User: A loop tyrosine sits in the middle of the site where this nanobody meets its target, an S4 domain protein from Anaerococcus.

Target: MRLDNLVSEFVNLSRSKAQTLIKRRLIKVNYQIIDNPSKIVEENSLISIRREGRFIFDKVIGKSKKDNYHIEYRKYK

Starting nanobody: QVQLQESGGGLVQAGGSLRLSCAASGNPEEDNDMGWYRQAPGKEREFVAAIILPDKINYADSVKGRFTISRDNAKNTVYLQMNSLKPEDTAVYYCASNAGDYWGQGTQVTVSS

Here is the predicted structure of the unmutated complex.
């Protein structure tokens, strides 16, 4: 799953705005800053978004016709 | 607030071993992610290892096969077993939680050649 899609879903932003947050180094994946919006993130990954909290990407549960994915995730403060 | 206390640092010869401990107190258990960073003089803090929920463990490439992270949930304590230590492992080691947003005061590890 691309990081920009996950961030866009987690904070309810356009993909363009999510890419901006990632390039500003405001995102950690599994304790490491990731500034590549196209980074592939595995299921059961911890994503931290500055000022938004922490998210666990649990799993992909489906795919729509527009290459949109349906995912399960949990949010922590 | 979560409080993190590192211990177990010291001076060791190259090839030796140390075990670091990190005790978490305050409100630690809900989030369950804990890990380690290190910082050598004049360098940026770097990631070492973390236990990510539920069972995912992540290591930096530079320590894979030499360092092992483990956890005792009953004590809210995380350990870093460091084997085959090298002079380049010399750093202050910081315990971290909350995806790296909280960290302790650090414990010095010095590896002599």
């Amino acid at each position: 799953m691309r990081l920009d899609n996950l961030v866009s879903e987690f904070v309810n932003l356009s993909r363009s705005k999510a890419q901006t947050l990632i390039k500003r180094r405001l995102i950690k994946v599994n304790y490491q800053i990731i500034d590549n919006p196209s980074k592939i993130v595995e299921e059961n990954s911890l994503i931290s978004i500055r000022r938004e909290g922490r998210f666990i990407f649990d799993k992909v549960i489906g795919k729509s016709k527009k290459d949109n994915y349906h995912i399960e995730y949990r949010k922590y403060k | 607030q979560v409080q993190l206390q590192e211990s177990g640092g010291g001076l060791v010869q190259a090839g030796g071993s140390l075990r670091l401990s990190c005790a978490a107190s305050g409100n630690p258990e809900e989030d369950n992610d804990m890990g380690w960073y290190r910082q050598a003089p004049g360098k940026e803090r770097e990631f070492v290892a973390a236990i990510i929920l539920p069972d995912k463990i992540n290591y930096a490439d530079s320590v894979k096969g030499r360092f092992t992270i483990s956890r005792d949930n009953a004590k809210n304590t995380v350990y870093l077993q460091m084997n085959s230590l090298k002079p380049e492992d010399t750093a202050v080691y910081y315990c971290a939680s909350n995806a790296g947003d909280y960290w302790g005061q650090g414990t010095q590890v010095t590896v002599s050649s």

Numbering each chain sequentially, without an antibody scheme, what surrounds that tyrosine?

Reply: All structures and outcomes here are computed predictions, not measurements. The tyrosine is target Tyr31, enclosed by binder Asp33, Tyr37, Phe47, Ala50 and Ile52. On nearby strands, target Arg54 forms a salt bridge with binder Asp33, and target Lys28 forms another with binder Asp101.

User: The first step is L53I with I57T, in CDR2. Leu53 grazes target Asn44 and Ile56, while Ile57 has no lasting contact. What happens?

Reply: Predicted affinity is higher, and this becomes the running best. Ile53 rests against target Asn44, and binder Asn58 now meets target Asn30. Thr57 stays out of contact, so a snugger fit at 53 is plausible, though neither mutation is tested alone.

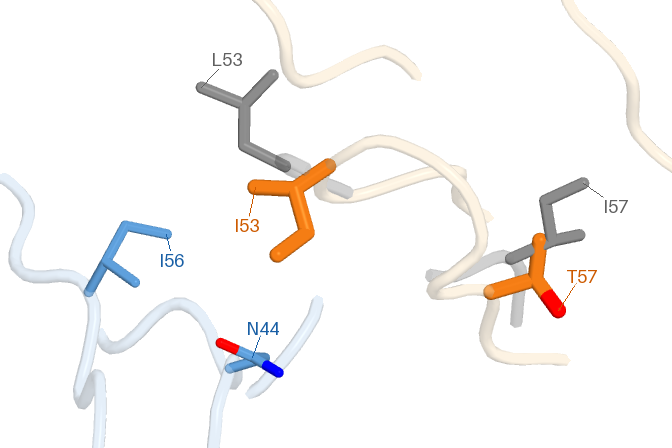
L53I and I57T near target Asn44 and Ile56, with old side chains gray, new ones orange and target residues blue. In every panel, a dashed line is a polar contact in that particular model; only those that persist from model to model count as bonds in the text.

User: What about G35S in CDR1 with G100Q in CDR3? Both glycines brush target Tyr31, and Gly100 also skims target Lys28.

Reply: The predicted effect is strongly negative, with no reliable bound arrangement. Either new side chain might crowd the tyrosine.

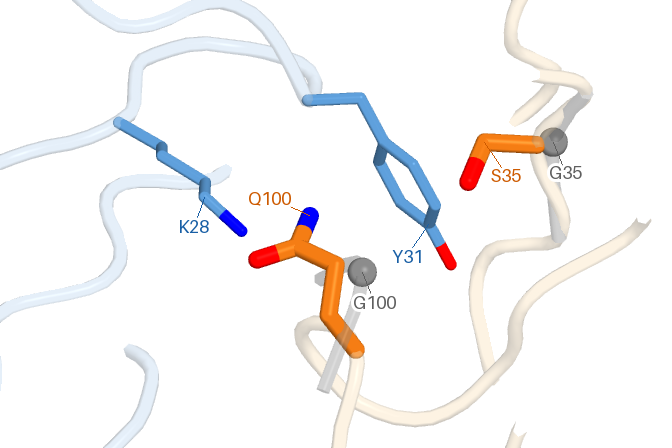
G35S and G100Q overlaid on the earlier pose, beside target Lys28 and Tyr31.

User: And A50Q with G100H? Ala50, in CDR2, lies against target Tyr31, which Gly100 only brushes.

Reply: This is computed to be highly unfavorable, and the complex becomes uncertain. Glutamine may overfill alanine's space, but the histidine could also be responsible.

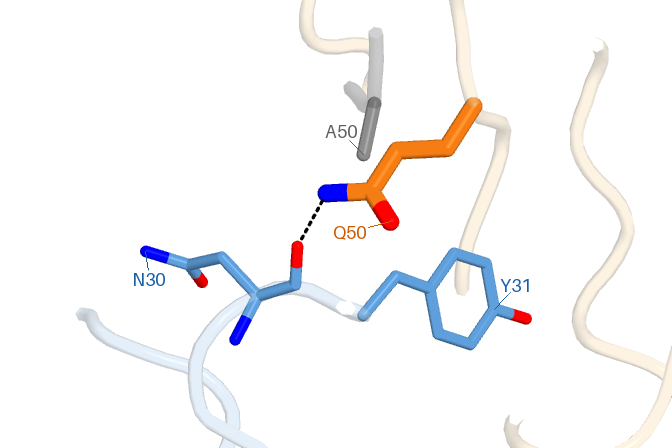
A50Q beside target Asn30 and Tyr31.

User: Next, I52L accompanies G100K. Ile52 leans on target Asn30 and Leu46, and Gly100 lies by target Lys28.

Reply: Predicted affinity is far lower, without a dependable pose. Leucine's different branching may fit poorly, or the added lysine may repel target Lys28.

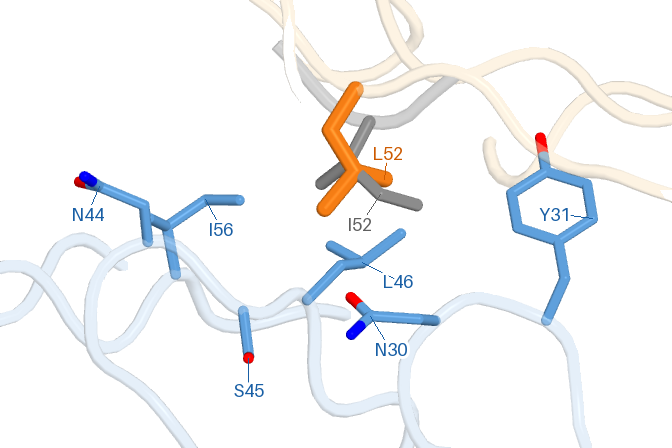
I52L overlaid on the earlier pose, near target Asn30, Tyr31 and Leu46.

User: What does A99T do alone? In CDR3, Ala99 has a backbone hydrogen bond to target Lys28 and touches target Arg54.

Reply: It is expected to reduce affinity sharply. No convincing complex emerges, perhaps because threonine branches close to the backbone, where room is limited.

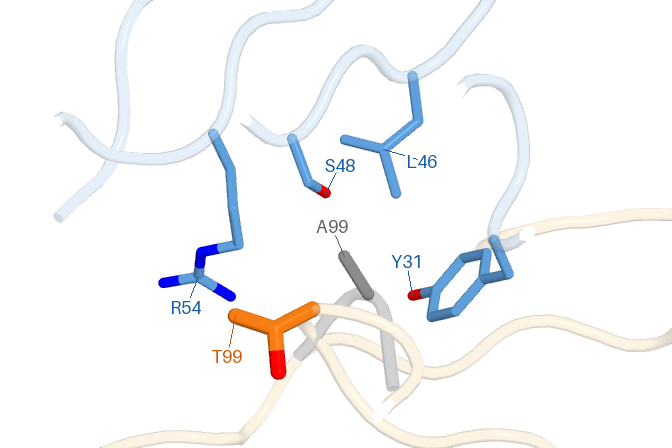
A99T among target Tyr31, Leu46, Ser48 and Arg54.

User: How about N32E? Asn32, in CDR1, has no persistent target contact.

Reply: Predicted affinity is much lower, and the nanobody has no settled placement. The contacts do not explain this.

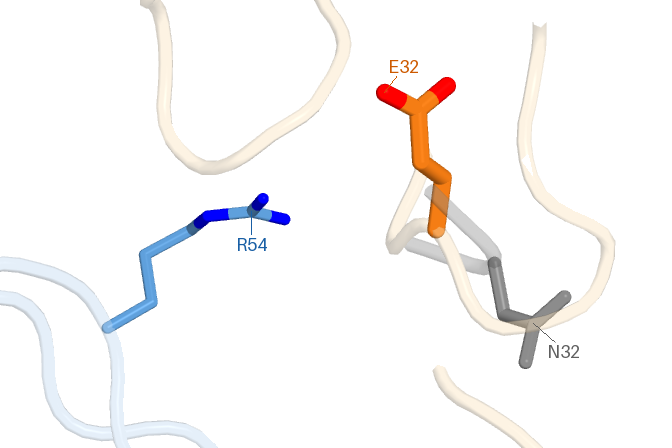
N32E overlaid on the earlier pose, near target Arg54.

User: Suppose A99G comes with G100L, where the old residues meet target Lys28, Arg54 and, lightly, Tyr31?

Reply: The pair is computed to be unfavorable, so the running best stands. Leu100 lies against target Lys28 and Tyr31, and binder Asp101 gains a salt bridge to target Lys77, but Gly99 makes only glancing contacts. Binder Asp31 and Asn98 lose their bonds to target Arg54, and binder Tyr37 loses its packing against target Tyr31. Those losses apparently outweigh the gains.

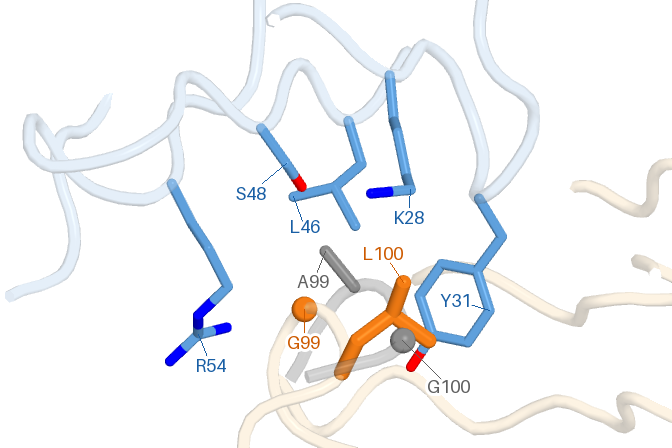
A99G and G100L with target Lys28, Tyr31 and Arg54.

User: In CDR1, what follows from D31L with M34K? Binder Asp31 has a salt bridge to target Arg54, and Met34 a backbone hydrogen bond to target Tyr31.

Reply: The predicted effect is strongly positive, and both mutations join the running best. Leu31 settles against target Ile56 and Tyr76, while Lys34 keeps the backbone bond. Covering that hydrophobic patch may be worth more than a salt bridge that competes with water, although the lysine could contribute too.

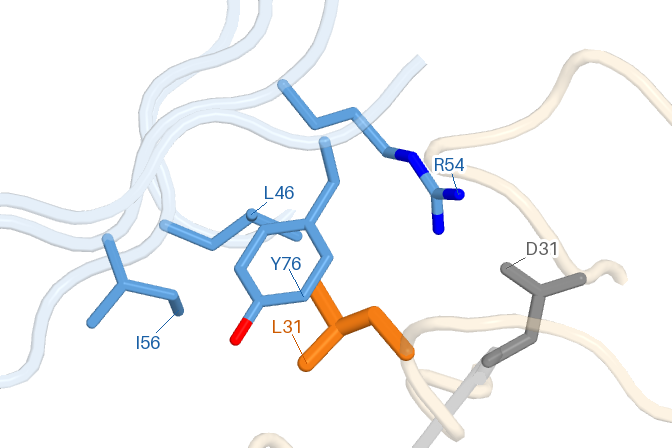
D31L near target Leu46, Arg54, Ile56 and Tyr76.

User: Now take D33I with G35E. Asp33 hydrogen-bonds to target Tyr31, touches target Leu46 and pairs with target Arg54; Gly35 grazes the tyrosine.

Reply: Together they are expected to reduce affinity greatly, leaving no trustworthy pose. Isoleucine cannot reproduce aspartate's polar side-chain interactions, and glutamate may not fit at 35. Either could account for the loss.

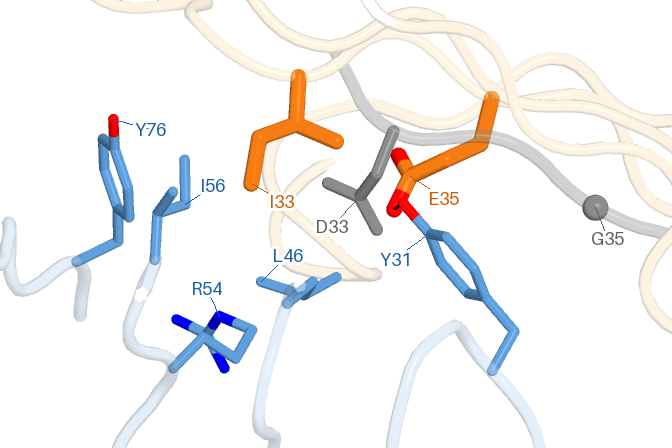
D33I and G35E with target Tyr31, Leu46 and Arg54.

User: What of K34I? Lys34 contacts target Tyr31 through a backbone hydrogen bond.

Reply: Predicted affinity is far lower. Ile34 only skims the tyrosine, and although binder Tyr37 gains a hydrogen bond to target Lys28, binder Glu30 and Leu31 let go of the target's Ile56 and Tyr76 patch. Methionine and lysine, both unbranched, keep the backbone bond, so isoleucine's branching may distort CDR1.

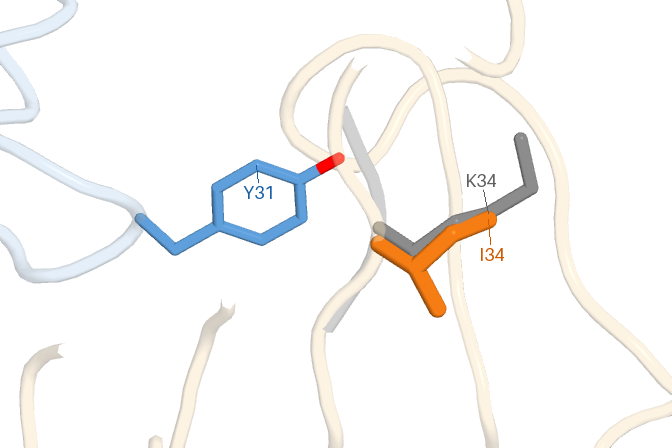
K34I beside target Tyr31.

User: Another step combines L31R and A99S. Leu31 covers target Ile56 and Tyr76; Ala99 touches target Arg54 and has backbone bonds to target Lys28 and Tyr31.

Reply: Predicted affinity is essentially unchanged, and neither is kept. Ser99 retains the backbone bonds and adds hydrogen bonds to target Ser48 and Arg54. Arg31 still touches target Tyr76 but approaches the like charge of target Arg74, while binder Glu30, Lys34 and Lys56 lose contacts. Gains and costs may cancel.

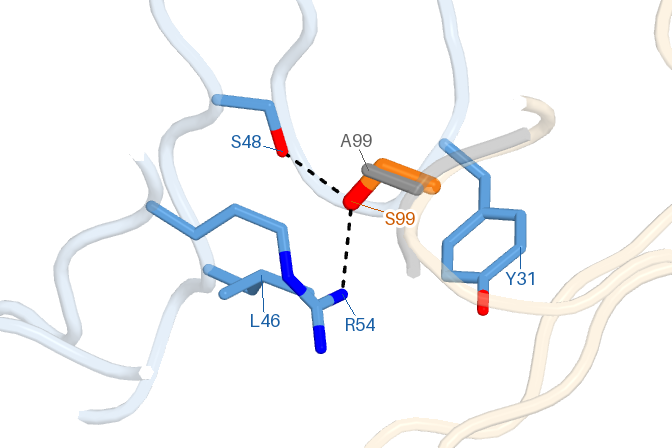
A99S among target Tyr31, Leu46, Ser48 and Arg54.

User: And E30R with G35T? Glu30 rests on target Tyr76, and Gly35 just reaches target Tyr31.

Reply: The predicted effect is heavily negative, with no clear binding mode. The charge reversal and the added bulk at 35 are both possible causes.

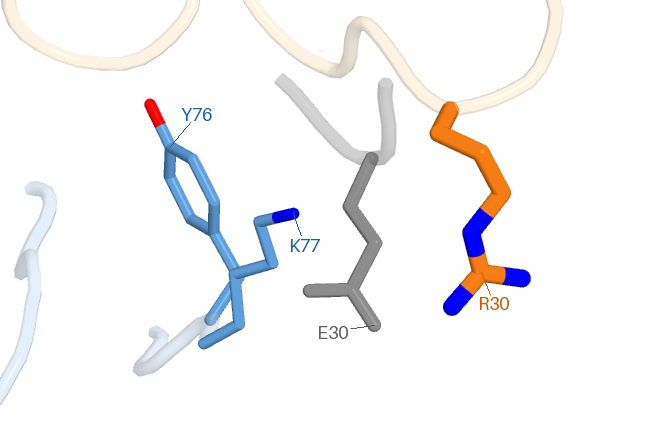
E30R near target Tyr76 and Lys77.

User: What happens with G35K alone, replacing that glycine beside target Tyr31?

Reply: It is computed to be very unfavorable, and no reliable complex forms. This isolates position 35, suggesting that the tyrosine needs the space glycine leaves open.

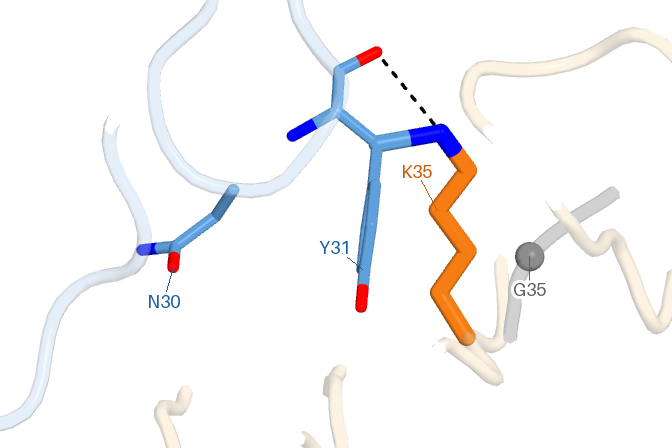
G35K beside target Asn30 and Tyr31.

User: How do L31F and A50L fare? Leu31 sits on target Ile56 and Tyr76, and Ala50 on target Tyr31.

Reply: Predicted affinity is much lower, and the pose shifts. Phe31 has no stable contact, and Leu50 only faint ones. Binder Asp33 loses its backbone bond to target Tyr31 and its salt bridge to target Arg54, while new contacts appear at target Tyr76 and Asn30. One or both larger side chains may push the nanobody out of register.

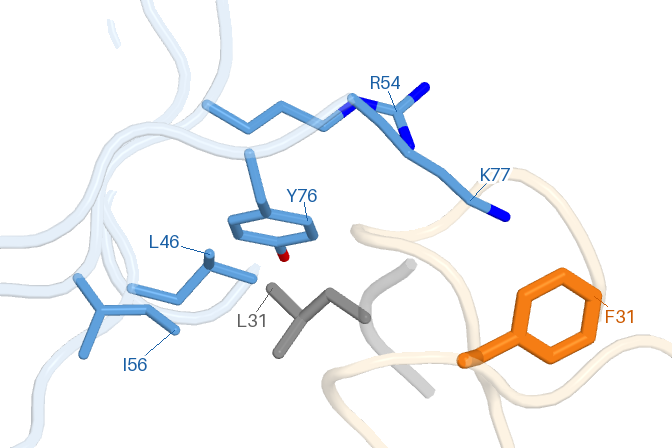
L31F near target Arg54, Ile56 and Tyr76.

User: What about P54H? Pro54, in CDR2, makes no consistent target contact.

Reply: It is expected to enhance affinity and enters the running best. His54 lies against target Asn44, though binder Lys56 loses contact with target Ser45. Histidine probably reaches a polar edge that proline cannot, and removing proline may also relax the loop.

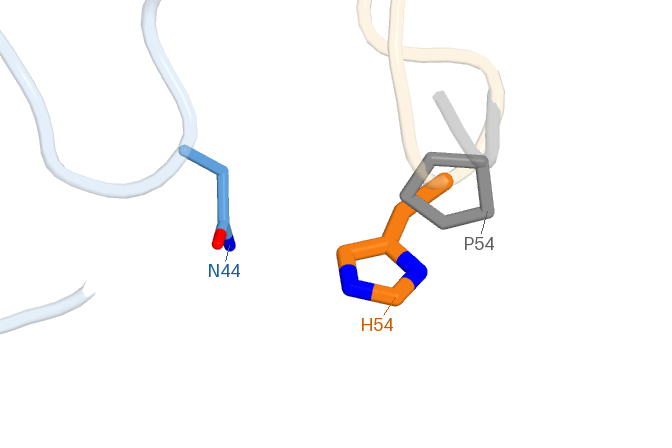
P54H beside target Asn44.

User: Then A50P with G100L? Ala50 abuts target Tyr31, and Gly100 lightly touches it and target Lys28.

Reply: The predicted effect is strongly negative, with the placement unresolved. Leu100 allows a pose when paired with Gly99, so suspicion falls on proline disrupting the backbone, though this step cannot separate the two.

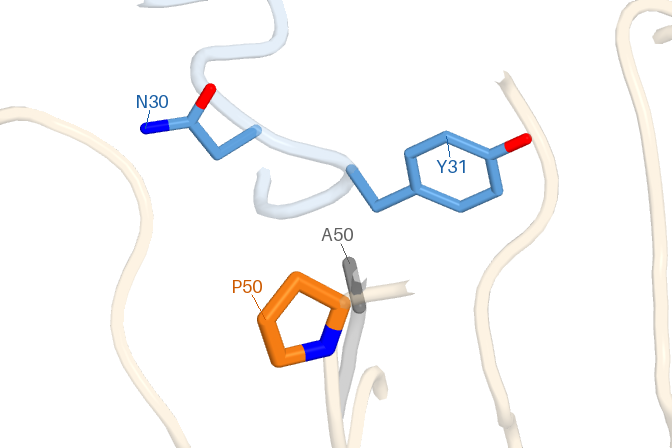
A50P overlaid on the earlier pose, beside target Asn30 and Tyr31.

User: And G35M, where the glycine grazes target Tyr31?

Reply: Predicted affinity is far lower, again without a credible pose. Since uncharged methionine fares like lysine, size is a likelier cause than charge.

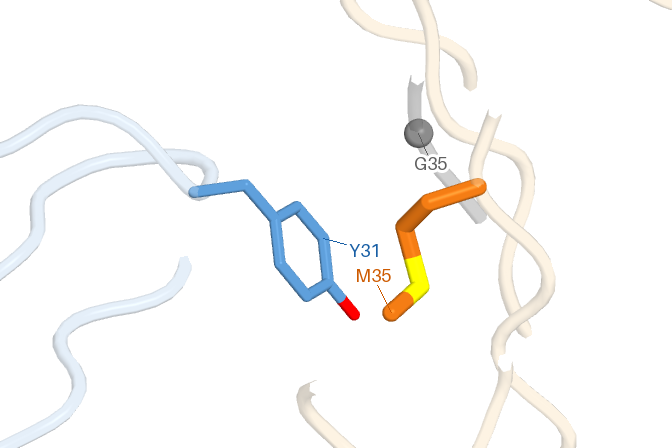
G35M beside target Tyr31.

User: Which design is best overall, and what does this target want?

Reply: The best carries D31L, M34K, L53I, P54H and I57T, with a confidently modelled interface and much higher predicted affinity than the start.

Final nanobody: QVQLQESGGGLVQAGGSLRLSCAASGNPEELNDKGWYRQAPGKEREFVAAIIIHDKTNYADSVKGRFTISRDNAKNTVYLQMNSLKPEDTAVYYCASNAGDYWGQGTQVTVSS

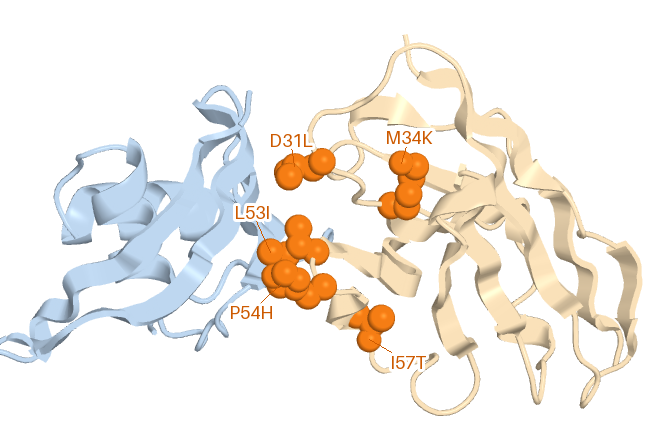
The final complex, with the target pale blue, the binder pale orange and side chains that differ from the start as orange spheres.

The predictions favor a close-fitting pocket for target Tyr31, lined by the binder's aromatic Tyr37 and Phe47 and left open by its small Gly35 and Ala50. Binder Asp33 supplies an acid that links the tyrosine with target Arg54, which binder Asn98 and Ala99 also contact.

Around that pocket, they favor leucine at binder 31 against target Ile56 and Tyr76, together with an unbranched side chain such as lysine at 34. In CDR2, they favor Ile52 against target Leu46, with Ile53 and His54 reaching target Asn44.

They disfavor bulk at binder 35 and branching near the backbone at 34 or 99, although serine at 99 appears tolerable. Glutamate at 32 is also unfavorable, for unclear reasons. Binder Glu30, Asp33, Ala50, Ile52 and Gly100 seem best left alone, though that evidence comes only from paired mutations.